Interviewer: The target is a Rieske domain-containing protein from Nitrososphaerota: MPRNHILHRICSSEKIKDNTFQLFTVDDTDIVVGRRNGKLFAFNNSCPHRGASLSKGELKEDNIVCYMHGYEFNVFTGKLENMKSWKKQDTWLEQNPEWRKAGDLVLYPVSEKNGSIFVDI

The starting binder is a nanobody: EVQLVESGGGLVQPGRSLTLSCAASGFDVDDYDNGWYRQAPGKQRELVAAIMGEETMYADSVKGRFTISRDNAKNSIYLQMNSLRPEDTALYYCAAEQFRRDPLYWGQGTQVTVSS

Co-folded model of the target and the binder:
């Protein structure tokens, strides 16, 4: 069966400055929309690792860095690029292999038309 | 001022239950991973239970007996301890940790003593 895709106008193009990102709520879904070196990206706000808000993180080159555990995800491919542990073995849950696993970002198609940014959710 | 204050410890008989509470101020617990640690005399401090986002983990020695939980509205972390054993006797600490914050925030601890 065909998917139902809804194209949402998020904001004006000028609202998203280069090398920045912002949180938006579309219906009941929190998303991050941003721009890196002129290219738009959009993804679900929930960190694939343990659900922390990615909007509280930082953009490091092409990666969004989650503030909770320092996991880095490429904003264009969604792929997990780096995971960190700041605890020594046996003193923190991050050392457990099951707890260190994370999926990829949930990406949304994003476009720019007539001075507005749209996201397909 | 950042604080973590543990309470709820005491002297109990084996097989009984206790609930430990940890009240946080100066930061929001849901921006951190939260854990309960314990230290018995002459031993190293060990992780007992942790809550990371919606996931929990427990030391093998307490699985099935202890439950960690978090109440964001009260900015508090709890440890429900059932079927207590003498080897659970220790000073119990609440802790909070985040990637960008080092060192850990620690409470002062609350004593649990399990004895006949």
């Amino acid at each position: 069966m065909p998917r139902n895709h809804i194209l949402h106008r998020i904001c004006s193009s000028e609202k998203i400055k280069d090398n920045t990102f912002q949180l938006f709520t579309v219906d009941d879904t929190d998303i991050v929309v941003g721009r890196r070196n002129g290219k738009l990206f959009a993804f679900n706000n929930s960190c694939p690792h343990r659900g922390a808000s990615l909007s509280k993180g930082e953009l490091k080159e092409d990666n969004i860095v989650c503030y909770m555990h320092g996991y880095e995800f490429n904003v264009f491919t969604g792929k997990l690029e780096n995971m960190k542990s700041w605890k020594k073995q046996d003193t923190w849950l991050e050392q457990n292999p099951e707890w260190r696993k994370a999926g990829d970002l949930v990406l949304y198609p994003v476009s720019e038309k007539n001075g507005s940014i749209f996201v397909d959710i | 001022e950042v604080q973590l204050v543990e309470s709820g410890g005491g002297l109990v008989q084996p097989g009984r239950s206790l609930t430990l509470s940890c009240a946080a101020s100066g930061f929001d617990v849901d921006d951190y991973d939260n854990g309960w640690y314990r230290q018995a005399p002459g031993k190293q401090r060990e992780l007992v239970a942790a809550i990371m986002g919606e996931e929990t983990m427990y030391a093998d020695s307490v699985k099935g007996r202890f439950t960690i939980s978090r109440d964001n509205a009260k900015n508090s972390i709890y440890l429900q301890m059932n079927s207590l054993r003498p080897e659970d006797t220790a000073l119990y600490y609440c802790a909070a940790e985040q990637f960008r914050r080092d060192p850990l925030y620690w409470g002062q601890g609350t004593q649990v003593t399990v004895s006949s």

What is the site like?

Designer: It is mostly loops, where the target offers positive charges such as Arg50, Lys56 and Lys88 among aromatic and hydrophobic residues such as Tyr67, Met68 and Trp86. Its Trp92, Leu93 and Trp99 lie in helices. All structures and binding effects here are computed, not measured. Numbering runs sequentially along each chain, without an antibody scheme.

Interviewer: Call the best design so far the reference. Should Glu97 to Gln, Phe99 to Tyr and Arg100 to Phe, together in CDR3, be avoided?

Designer: As a set, yes: predicted binding drops. Neither the starting design nor this variant has a reliable placement on the target, so contacts cannot say why.

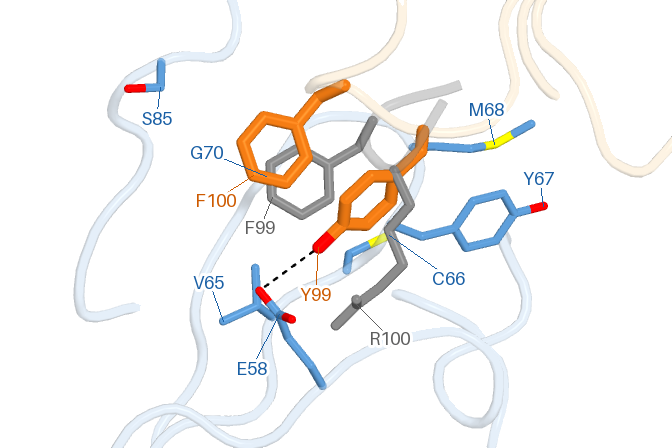
Phe99 to Tyr and Arg100 to Phe near target Tyr67 and Met68, with the old binder overlaid on the new pose, old side chains gray, new ones orange and target residues blue. Each close-up shows one of several predicted models, with close polar atoms joined by dashes; the description keeps to bonds found in a majority of the models.

Interviewer: Do Asp31 to Trp in CDR1 and Met57 to Phe in CDR2 reduce affinity?

Designer: Yes, they reduce the predicted affinity. Two extra aromatic side chains offer more surface to bury, but the docking remains uncertain.

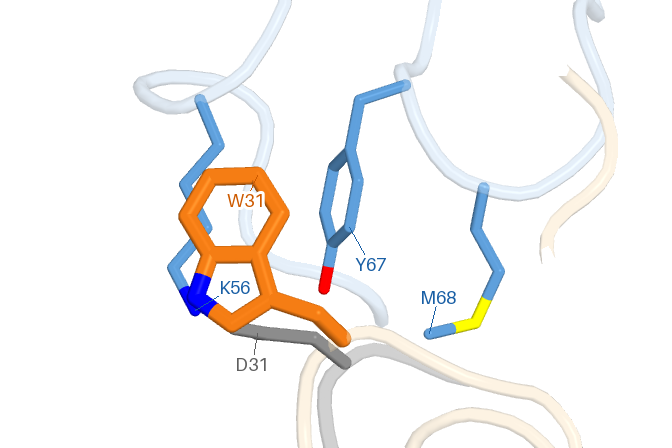
Asp31 to Trp, with target Lys56, Tyr67 and Met68.

Interviewer: Tighter or looser after Asp30 to Ala in CDR1 and Phe99 to Ile?

Designer: Looser, as modelled. One change removes a charge and the other trades a ring for a branched chain, with no dependable pose to interpret.

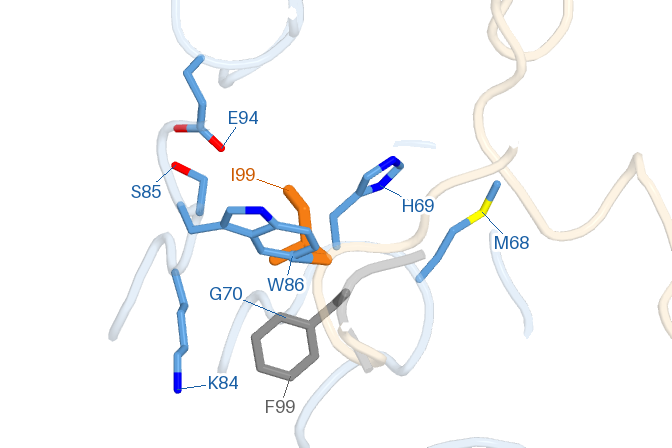
Phe99 to Ile, with target His69, Gly70 and Trp86.

Interviewer: Should Glu54 to Asn and Glu55 to Trp be avoided?

Designer: Not necessarily; the pair is predicted to be neutral. CDR2 sheds two negative charges without finding a clear placement, and the starting design remains the reference.

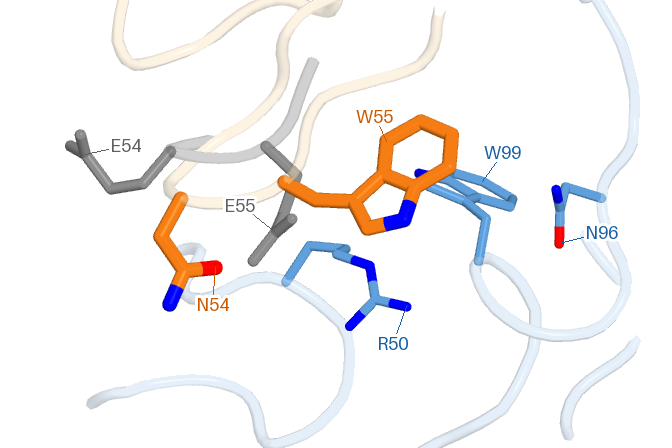
Glu54 to Asn and Glu55 to Trp, with target Arg50, Asn96 and Trp99.

Interviewer: Does Asp33 to His in CDR1, with Phe99 to Ile, reduce affinity?

Designer: Yes, computed affinity falls, and the pose is still unresolved. Both variants with Ile99 fare worse, though neither isolates it.

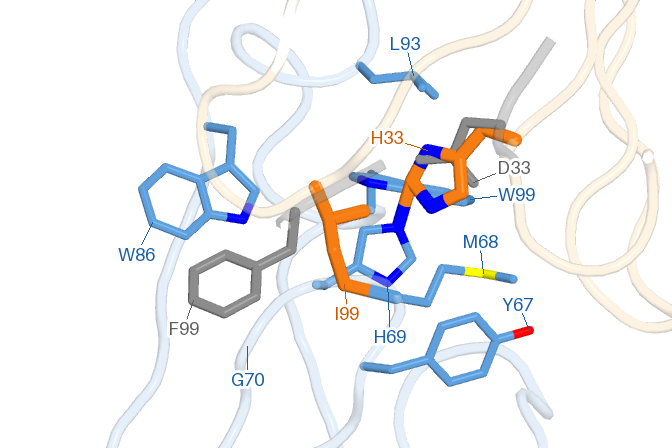
Asp33 to His and Phe99 to Ile, with target Met68, His69 and Trp86.

Interviewer: Tighter or looser after Asp31 to Phe, plus Ala50 to Leu in CDR2?

Designer: Looser, by prediction. Again a variant with a ring at binder position 31 and more hydrophobic bulk gives no trustworthy contacts to read.

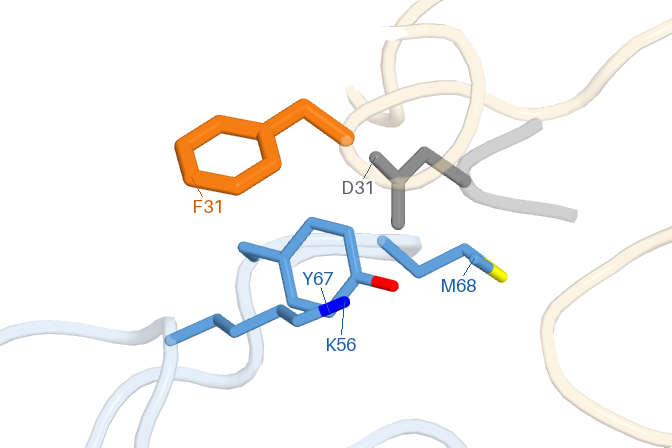
Asp31 to Phe, with target Lys56, Tyr67 and Met68.

Interviewer: Should Gly53 to Asp in CDR2, with Phe99 to Tyr, be avoided?

Designer: No, the pair boosts predicted binding and becomes the reference. A credible pose now appears. The binder's Tyr99 lies against target His69, Gly70 and Trp86, and its backbone hydrogen-bonds to that of target Met68. The new Asp53 only grazes target Arg50. Tyrosine's ring plausibly suits that aromatic patch, but it also appeared in the first, weaker variant, so it cannot take sole credit.

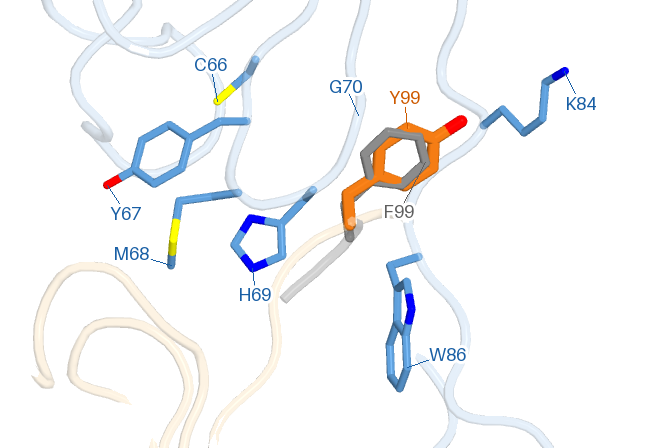
Phe99 to Tyr, with target Met68, His69, Gly70 and Trp86.

Interviewer: Does returning Asp53 to Gly, with Gln98 to Asn in CDR3, reduce affinity?

Designer: Yes, modelled affinity drops. In the reference, Asp53 brushes target Arg50 and Gln98 rests on target Tyr67; in this variant the whole pose becomes uncertain. Either change could be responsible.

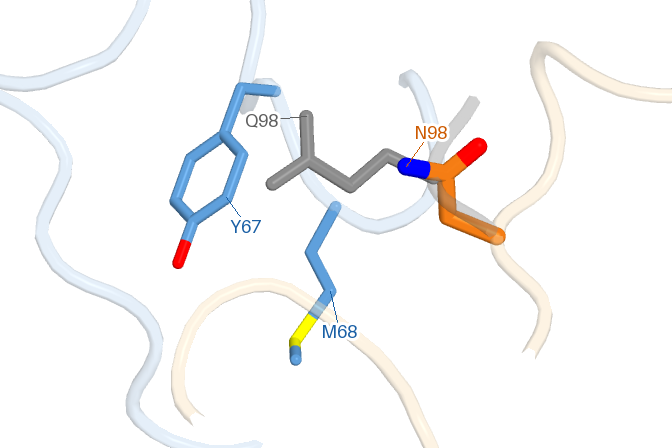
Gln98 to Asn, with target Tyr67 and Met68.

Interviewer: Tighter or looser after Asp33 to His, Glu97 to Asp and Arg100 to Glu?

Designer: Far looser in the prediction, with no reliable pose left. The reference's Asp33 hydrogen-bonds to target His69 and its Glu97 leans on target Trp86, while its Arg100 has no stable partner. A bulkier residue at 33 or a shorter one at 97 may spoil those contacts, but the three effects cannot be separated.

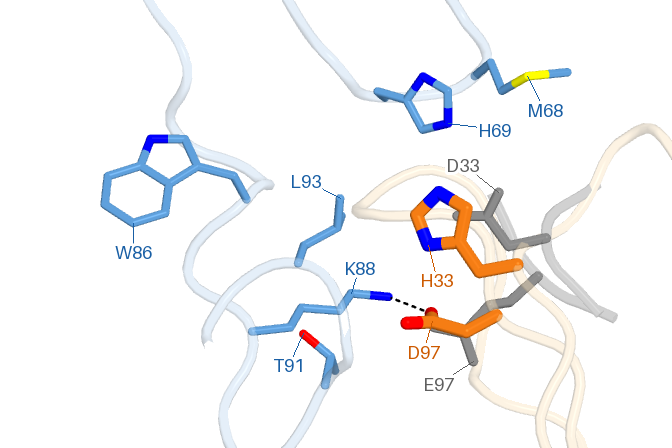
Asp33 to His and Glu97 to Asp, with target His69, Trp86 and Lys88.

Interviewer: Should Glu55 to Leu, Met57 to Ala and Gln98 to Asn be avoided?

Designer: Not necessarily; predicted binding is about level, so the reference stays. Binder position 55 trades a salt bridge with target Arg50 for packing against target Trp99. The small Ala57 keeps target Trp92 but loses Leu93, and Asn98 shifts from target Tyr67 to Met68. Gains and losses may cancel. Since Asn98 is tolerated here, losing Asp53 may have mattered more in the earlier pair.

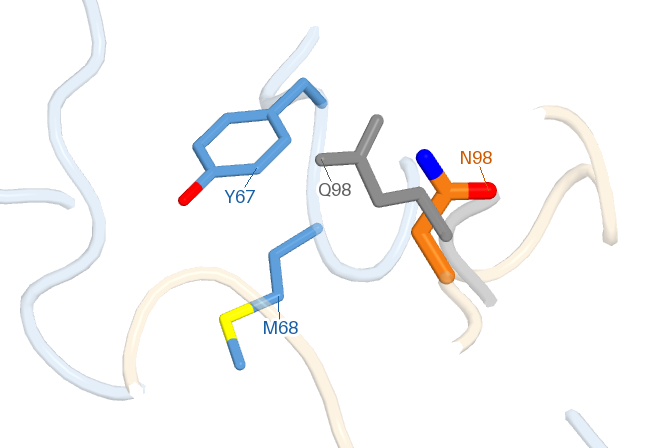
Gln98 to Asn, with target Tyr67 and Met68.

Interviewer: Do Arg100 to Met and Pro103 to Gly, both in CDR3, reduce affinity?

Designer: No, they raise the predicted affinity, and both join the reference. Where Arg100 had no lasting contact, Met100 nestles against target Gly57, Glu58 and Tyr67, with a backbone hydrogen bond to that tyrosine. The binder's framework Trp106 also reaches target Gln89. A flexible, uncharged chain seems to suit this surface. Position 103 makes no steady contact either way, though glycine could help by freeing the loop.

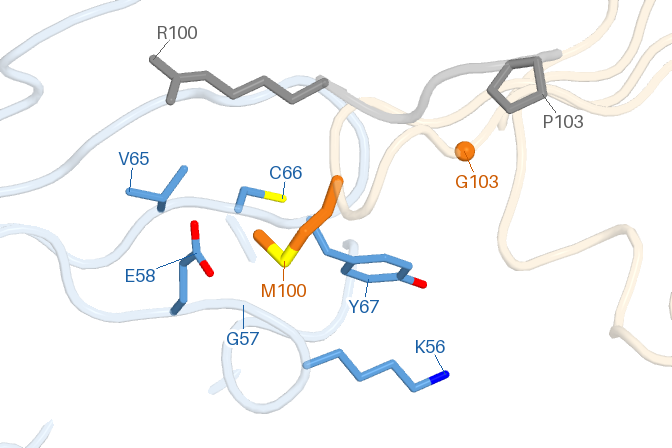
Arg100 to Met and Pro103 to Gly, with target Gly57, Glu58 and Tyr67 and the old binder overlaid on the new pose.

Interviewer: Tighter or looser after Glu54 to Gly and Met57 to Glu?

Designer: Neither, really, as computed, so the pair is not kept. Binder position 54 has no consistent partner before or after. Glu57 lies against target Trp92 and Leu93 as methionine did, perhaps using the carbon stretch of its side chain.

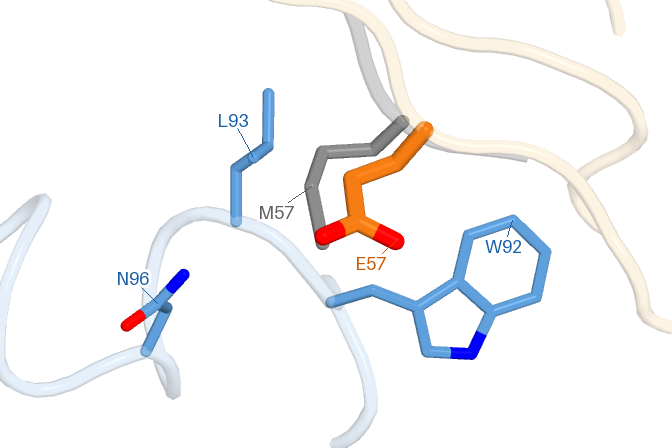
Met57 to Glu, with target Trp92, Leu93 and Asn96.

Interviewer: Should Met52 to Asp in CDR2, with Arg101 to Val in CDR3, be avoided?

Designer: In this pairing, yes: predicted binding drops. Met52 packed against target Leu93 and Trp99, whereas Asp52 forms a salt bridge with target Arg50 and a hydrogen bond to Trp99. Val101 loses arginine's faint contact with target Lys56, and binder Trp106 leaves target Gln89. Attractive new bonds do not guarantee a net gain, and the cost cannot be assigned to one change.

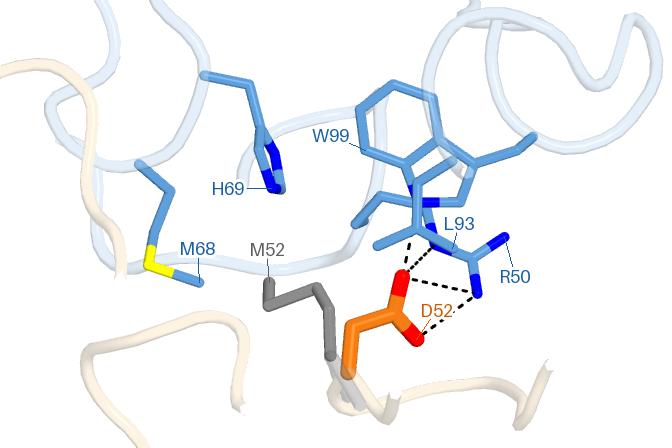
Met52 to Asp, with target Arg50, Leu93 and Trp99.

Interviewer: Do Tyr32 to Arg in CDR1 and Asp53 to Asn reduce affinity?

Designer: Yes, predicted affinity falls sharply. The contacts hardly explain it: binder position 32 still skims target Met68, position 53 skims target Arg50 and now Gly51, and binder Trp106 loses target Gln89. Adding a positive charge while removing a negative one may be costly at a site so rich in basic residues.

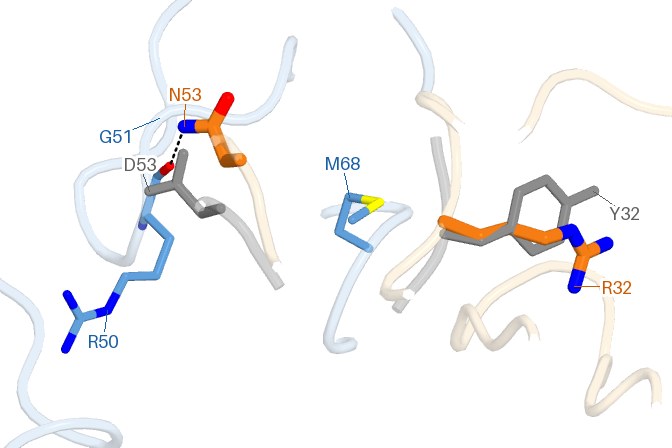
Tyr32 to Arg and Asp53 to Asn, with target Arg50, Gly51 and Met68.

Interviewer: Tighter or looser after Asp31 to Glu and Glu97 to Asn?

Designer: Looser, as modelled. The longer Glu31 keeps the salt bridge to target Lys56 but loses aspartate's hydrogen bond and packing with target Tyr67. Asn97 stays against target Trp86 and adds a hydrogen bond to it, while binder Tyr99 loses that tryptophan. Side-chain reach may matter here as well as charge.

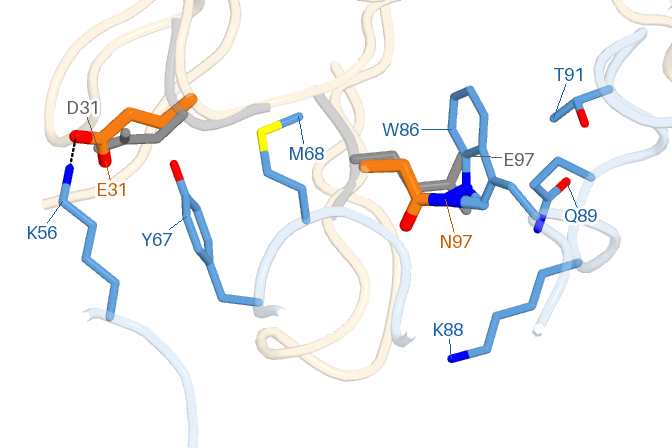
Asp31 to Glu and Glu97 to Asn, with target Lys56, Tyr67 and Trp86.

Interviewer: Should Met52 to Asp, Glu54 to Gly and Glu55 to Gly be avoided?

Designer: No, they boost predicted binding and give a new reference. Asp52 again bonds to target Arg50 and Trp99, and now also packs against target Arg50 and His69. Gly55 gives up glutamate's salt bridge to that arginine, but position 54, previously idle, gains a backbone hydrogen bond with it. Binder framework Leu47 adds contacts with target Trp92 and Leu93. Asp52 and Gly54 each appeared earlier without a gain, so context seems important: two glycines may let CDR2 bend closely around the arginine.

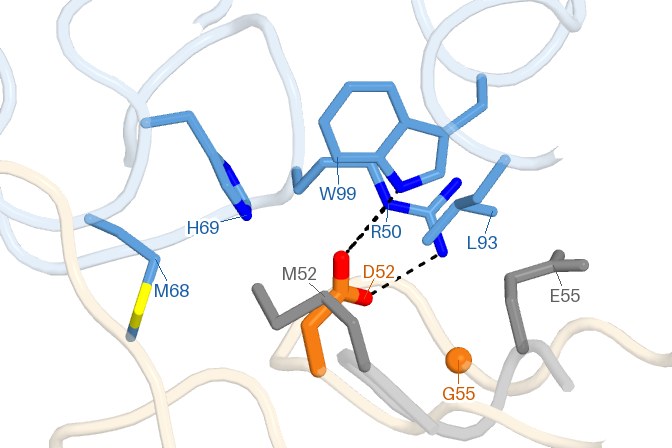
Met52 to Asp and Glu55 to Gly, with target Arg50, His69 and Trp99.

Interviewer: Do Tyr32 to Phe and Asp53 to Thr reduce affinity?

Designer: No, they leave predicted affinity about as is, and the reference stands. Phe32 brushes target Met68 as tyrosine did. Thr53 exchanges packing against target Gly51 and Ala52 for a hydrogen bond to the backbone of target Arg50. A charge at 53 thus looks dispensable, which casts more suspicion on Arg32 in the earlier sharp fall.

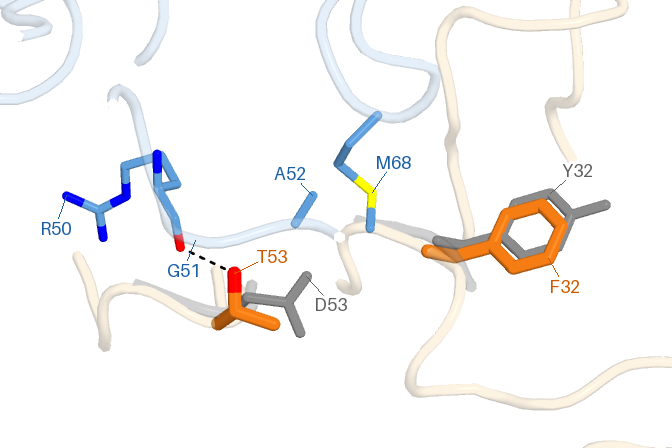
Tyr32 to Phe and Asp53 to Thr, with target Arg50, Gly51, Ala52 and Met68.

Interviewer: Which design is best overall?

Designer: The one carrying Met52 to Asp, Gly53 to Asp, Glu54 to Gly, Glu55 to Gly, Phe99 to Tyr, Arg100 to Met and Pro103 to Gly. It is predicted to bind far better than the start, with a confidently modelled interface: EVQLVESGGGLVQPGRSLTLSCAASGFDVDDYDNGWYRQAPGKQRELVAAIDDGGTMYADSVKGRFTISRDNAKNSIYLQMNSLRPEDTALYYCAAEQYMRDGLYWGQGTQVTVSS

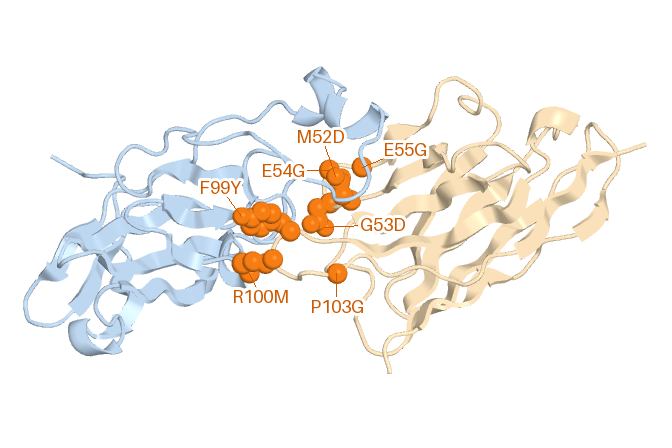
The final complex, with the target pale blue, the binder pale orange and side chains that differ from the start as orange spheres.

Interviewer: What does this target want from a binder?

Designer: The predictions favor acidic side chains placed to meet its positive charges: binder Asp31 with target Lys56, Asp33 with target Lys87, Asp52 with target Arg50 and Asp102 with target Lys88. Asp52 is favored alongside glycines at 54 and 55.

In CDR3 they favor an aromatic Tyr99 and a flexible, uncharged Met100, which pair with the target's backbone around Tyr67 and Met68, while Glu97 lies against target Trp86. Binder Leu47 and Met57 cover the target's hydrophobic Trp92 and Leu93, though position 57 appears tolerant.

They disfavor the combinations that put rings or glutamate at binder position 31, arginine at 32, histidine at 33, substitutes for glutamate at 97, or isoleucine at 99. Every variant carries several changes, so those warnings are firmer for the combinations than for any single residue.